The target is the TubC N-terminal docking domain-containing protein from Bacillaceae.

Target sequence: MRAYKYIQAAEGTGCILEAEGEYIRVMNIDSLPSSLKEKIKENKRIILDALYRDNQAKDSGFIIGVPGELYFCSLNKSRTIYIEQMGERWEVYRETFINGRFSSKNIRLICVDSSFKHVLLKAKGYVDYWQRVYK

Starting minibinder sequence: GETLEELIKRMEEEFKDDPLVMQIFGLIFGFASKLVDYNRDPSLASPEEYERVRERLAVMLERAKRLFKDSELLQALADAIYEKAKG

Backbone model:
Amino acid sequence: MRAYKYIQAAEGTGCILEAEGEYIRVMNIDSLPSSLKEKIKENKRIILDALYRDNQAKDSGFIIGVPGELYFCSLNKSRTIYIEQMGERWEVYRETFINGRFSSKNIRLICVDSSFKHVLLKAKGYVDYWQRVYK
Amino acid sequence: GETLEELIKRMEEEFKDDPLVMQIFGLIFGFASKLVDYNRDPSLASPEEYERVRERLAVMLERAKRLFKDSELLQALADAIYEKAKG
Repeated sequence: MRAYKYIQAAEGTGCILEAEGEYIRVMNIDSLPSSLKEKIKENKRIILDALYRDNQAKDSGFIIGVPGELYFCSLNKSRTIYIEQMGERWEVYRETFINGRFSSKNIRLICVDSSFKHVLLKAKGYVDYWQRVYK
Repeated sequence: GETLEELIKRMEEEFKDDPLVMQIFGLIFGFASKLVDYNRDPSLASPEEYERVRERLAVMLERAKRLFKDSELLQALADAIYEKAKG
């Protein structure tokens, strides 16, 4: 059901999926098993939506954590901004690690909305503001 | 073998100037830390929250191993994180 499973399965076979208009372009398609190819066709809409979100996030300076569902950008050594799908809504939040990698941390919710484009704009604005103010 | 802490130190030493590695593993550490906490104290998370964190960590570890397939250190680090976090 979820797009990341198909995207990651394709990448595991050596293929790369790219959105091109209303089509999914498959790089190295000969390596793609026919059963997976049929599943991609059956789930074209959700896969295209995820690939476009990945592109939009990358264009805004975010790194893909989970295709279509989780993006992030480090503010500094201890603070990271996340854009994450939580069911039918998106959350933007900041995580701060206080005492190292497996230690206490603070989480601050920045934005919750059903629109990915809206949360992406908010996340980018937060990162841009942070970089101007706290350098 | 090497402990997780030893692998983290080696990763930081070798890759401190590689923002992609440092950021990807930073994300992984964040989710792994949550799962370790939840395994230690199950009252900290609903079943849905636990499954979300577990699933995202698994996806990110698989992606990191593919992205960094040529680094035995990063492969070992990803494996060690999985072992620590799986419960």

All structures here are predicted, and every statement about binding rests on computed assessments of their interfaces, not on measurements.

What does K34→R do in the binder's second helix? Predicted affinity increases, and this variant becomes the baseline. The lysine rests against the target's K105, another positive residue. Arginine instead forms a salt bridge with the target's E95 and both packs against and hydrogen-bonds to Y93. Its longer reach and broad guanidinium group probably let it find these more suitable partners.

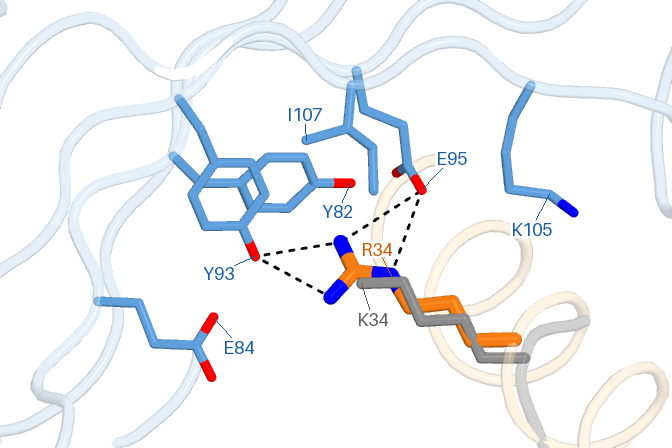
K34→R is shown with the old side chain in gray, the new one in orange and target residues, including Y93, E95 and K105, in blue. In every panel, a dashed line is a polar contact in that particular model; only those that persist from model to model count as bonds in the text.

How does A32→V, in the same helix, compare? It is predicted to be tolerated, with no real gain, so the baseline stands. Alanine and valine both lie against F102 in a target loop, and the extra methyl groups seem to add little to that contact.

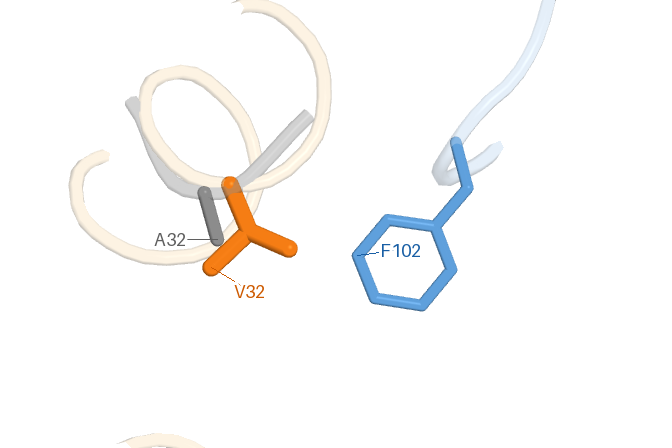
A32→V is shown beside the target's F102.

What happens with G30→S, also in helix 2? Predicted affinity stays about level, and glycine remains. It only grazes the target's Y82, E95 and F97, whereas serine hydrogen-bonds to Y82 and E95. Elsewhere, binder E55 loses its hydrogen bond to target Y4, and binder R56 and V59 leave target V66, which may offset the gain.

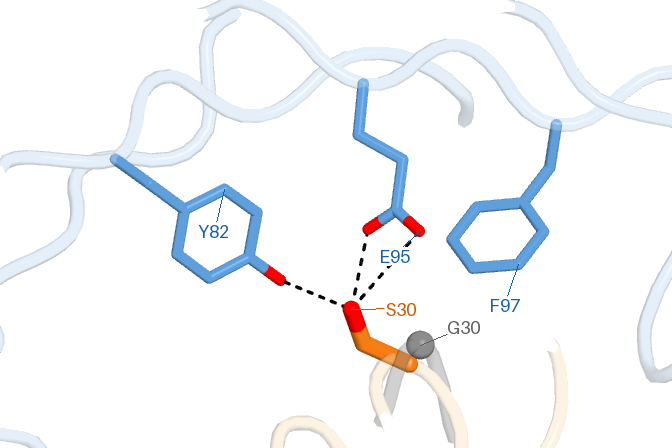
G30→S is shown with the target's Y82, E95 and F97.

What follows from reversing a charge in helix 3 with E55→K? The variant performs much like the baseline in silico and is not kept. Glutamate forms a salt bridge with the target's R2 and hydrogen-bonds to and packs against Y4. Lysine has no lasting contact with the target, which suggests that these interactions are dispensable.

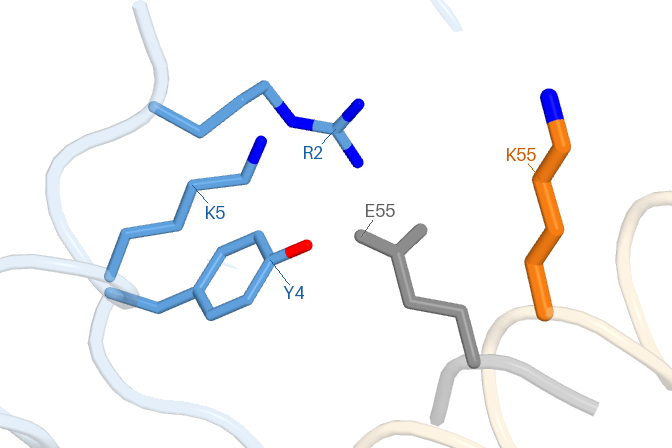
E55→K is shown near the target's R2, Y4 and K5.

And F31→R, which trades an aromatic ring in helix 2 for a charge? Predicted binding is essentially unchanged, so phenylalanine stays. The ring lies against L70 and Y82 on the target's strands. Arginine keeps the L70 contact and adds a salt bridge to E84 and a hydrogen bond to Y93, plausibly making up for the lost packing on Y82.

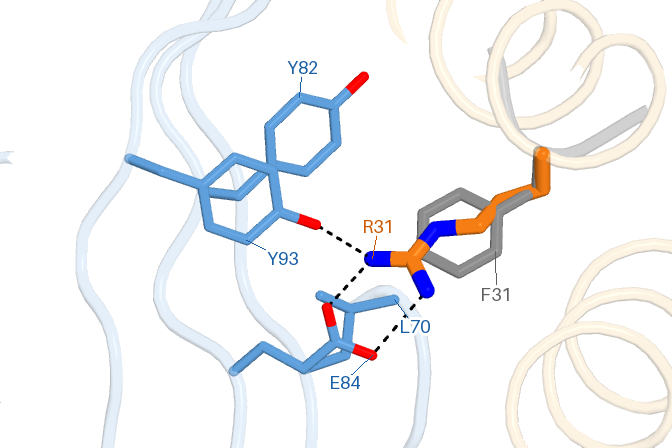
F31→R is shown among the target's L70, Y82, E84 and Y93.

Does I8→M in helix 1 make a difference? Predicted affinity hardly moves, and the baseline holds. Isoleucine touches the target's R101, while the more flexible methionine also reaches F102. The salt bridge from binder E12 to R101 disappears, so one contact may simply be traded for another.

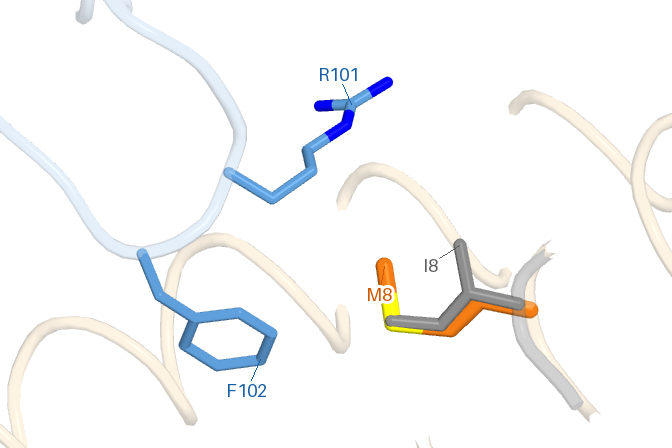
I8→M is shown next to the target's R101 and F102.

How does helix 2 respond to S33→P? The mutation is predicted to be tolerated but brings no advantage, and it is left behind. Serine packs against the target's F102 and hydrogen-bonds to K105. Proline has no hydroxyl for that bond, yet it packs against both residues, which may be enough.

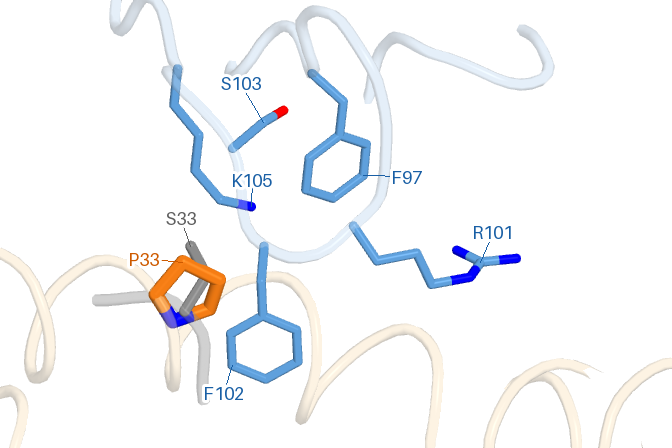
S33→P is shown with the target's F102 and K105.

What is the effect of R66→W in helix 3? In silico it is about neutral, so arginine is retained. The arginine lies against E11 on a target helix, which tryptophan only brushes. This contact appears to contribute little.

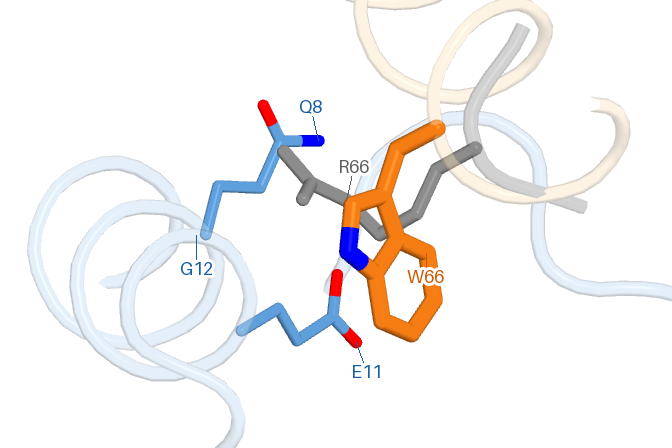
R66→W is shown near the target's Q8, E11 and G12.

What comes of adding a side chain in helix 2 with G26→Q? The variant is predicted to bind far better and becomes the baseline, carrying R34 with it. Glycine makes no persistent contact with the target. Glutamine hydrogen-bonds to the backbone of the target's N76 and R79, packs against K77 and also hydrogen-bonds to T80. Its amide can both donate and accept hydrogen bonds, which likely suits this turn between strands and anchors a previously unused position.

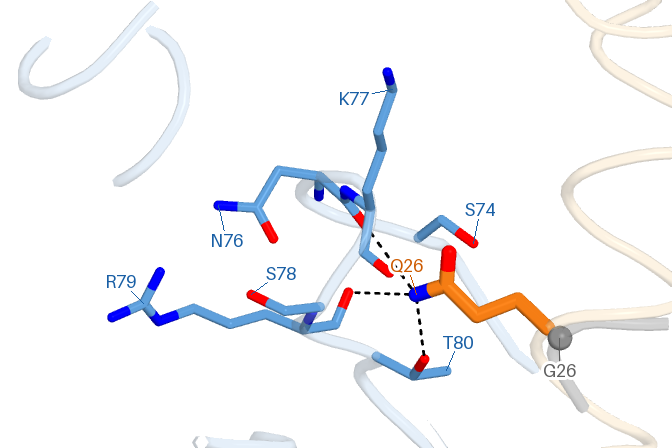
G26→Q is shown with the target's N76, K77, R79 and T80.

How does V59→A in helix 3 fare? It underperforms the new baseline in silico, and valine stays. Valine packs against the target's Y4 and V66. Alanine keeps Y4 and gains a backbone hydrogen bond to Q8, but no longer reaches V66. Reduced hydrophobic packing is a likely cause, though binder Q23 also loses its hold on target S74.

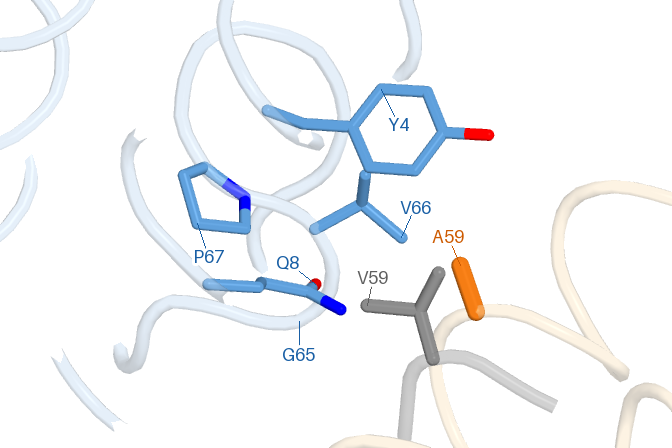
V59→A is shown among the target's Y4, Q8 and V66.

What about shortening an acidic side chain in helix 1 with E12→D? Predicted affinity is about the same, and the mutation is not adopted. Both residues form a salt bridge with the target's R101, whose long, flexible side chain can presumably meet either one.

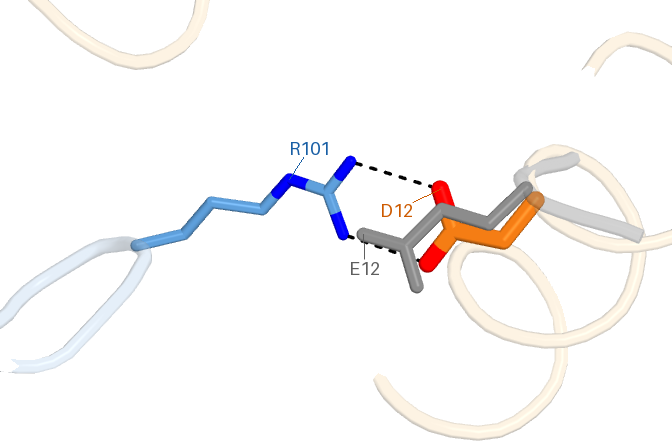
E12→D is shown beside the target's R101.

Where does S33→G leave the design? It is level with the baseline in silico, so serine remains. In this baseline, serine packs against the target's F97 and F102 and hydrogen-bonds to K105. Glycine gives up the packing but bonds to K105 through its backbone. Together with the proline variant, this suggests that the serine side chain is not essential.

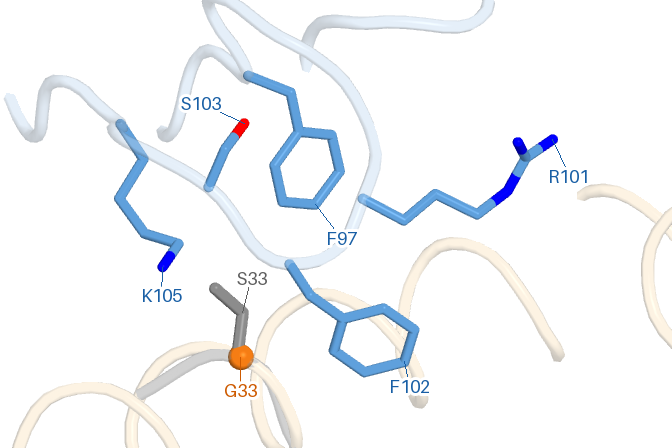
S33→G is shown with the target's F97, F102 and K105.

How does A32→P, one position earlier, turn out? It is predicted to be damaging and is discarded. Proline touches the target's F102 just as alanine and valine do, so the contacts do not explain the decline. Proline lacks the backbone NH used in helical hydrogen bonding and may strain the helix here, although it is tolerated at position 33.

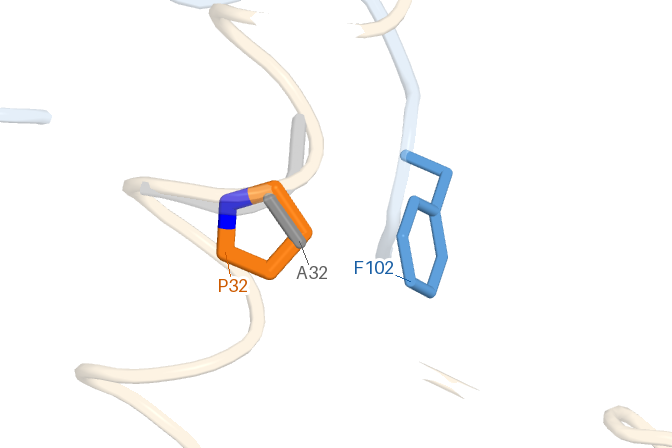
A32→P is shown against the target's F102.

What does E55→D do, keeping the charge on a shorter side chain? Predicted binding shows no clear change, and the baseline is kept. Aspartate fails to maintain glutamate's contacts with the target's R2 and Y4. As with lysine, losing them seems to cost little.

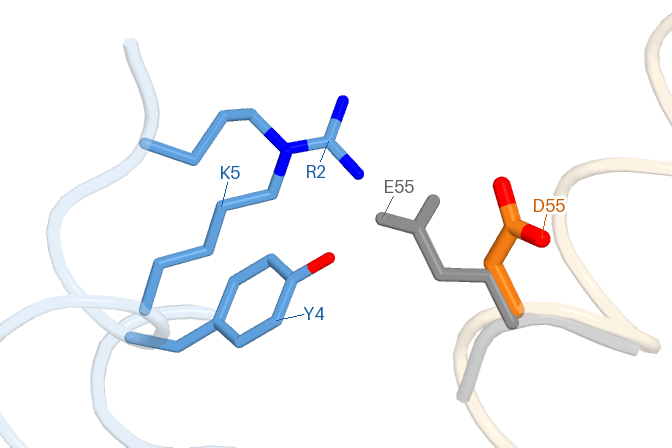
E55→D is shown near the target's R2, Y4 and K5.

What results from I24→V in helix 2? The mutation is predicted to be tolerated, without benefit, and isoleucine stays. Either residue makes only glancing contact with the target's F72, so removing a methyl group probably changes little at the interface.

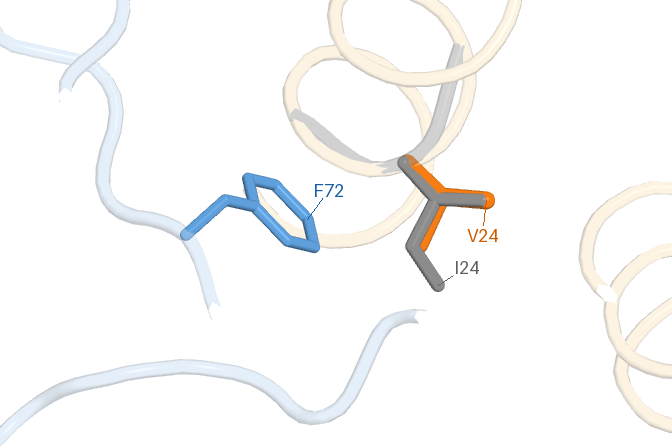
I24→V is shown near the target's F72.

How does the charge reversal R34→D play out? Predicted affinity decreases sharply, so arginine is kept. Aspartate loses the packing and hydrogen bond with the target's Y93 and replaces the salt bridge to E95 with a close approach of negative charges. It does pair with the target's K105, but that apparently cannot compensate. The order of arginine, then lysine, then aspartate fits a site that prefers a positive group able to engage E95 and Y93.

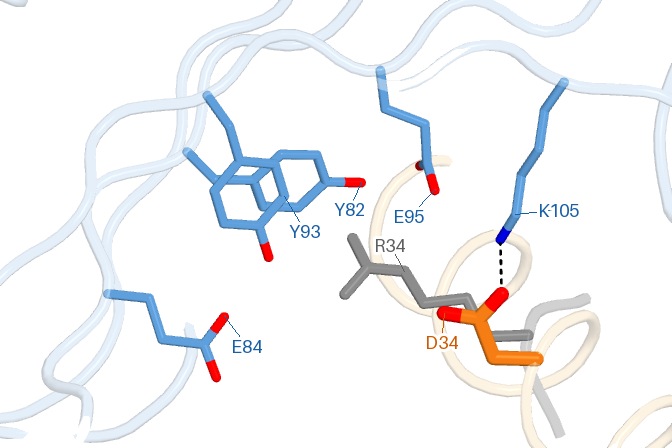
R34→D is shown with the target's Y93, E95 and K105.

And F31→L, a swap between hydrophobic residues? This variant is predicted to bind far worse and is not carried forward. Leucine loses phenylalanine's packing on the target's L70 and Y82 and finds no stable replacement. Binder Q26 also shifts, losing its packing on target K77 and its bond to the R79 backbone. Since arginine is tolerated at position 31, reaching the target seems to matter more than hydrophobicity alone.

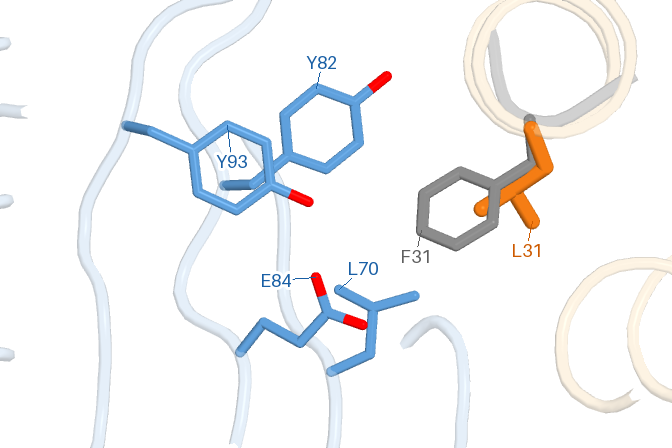
F31→L is shown among the target's L70, Y82, E84 and Y93.

The best design overall combines K34→R and G26→Q. It far outperforms the starting binder in silico, and its interface is predicted with confidence.

Final sequence: GETLEELIKRMEEEFKDDPLVMQIFQLIFGFASRLVDYNRDPSLASPEEYERVRERLAVMLERAKRLFKDSELLQALADAIYEKAKG

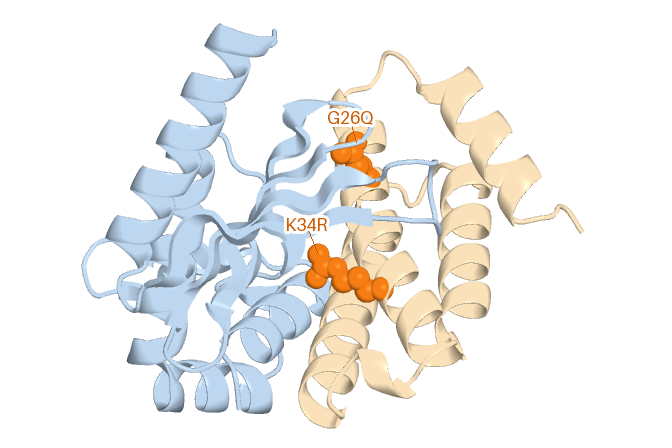
The final complex is shown with the target in pale blue, the binder in pale orange and the side chains from G26→Q and K34→R as orange spheres.

The predictions favor a binder anchored through helix 2. At position 26, they favor glutamine, which hydrogen-bonds along the target's N76 to T80 turn. Position 34 does best with arginine, facing the target's Y93 and E95. Position 31 calls for a side chain that reaches the target's strands around L70, as phenylalanine and arginine do. In helix 3, valine at 59 supplies hydrophobic bulk against the target's Y4 and V66. Binder Q23, L27, F29 and R56 also sit in the modelled interface, but no variant tests them.

The substitutions tried at binder positions 8, 12, 24, 30, 33, 55 and 66 are roughly neutral in silico, so gaining or losing a polar contact does not by itself imply a change in predicted affinity. The predictions argue against a negative charge at 34, leucine at 31, proline at 32 and trimming position 59 to alanine.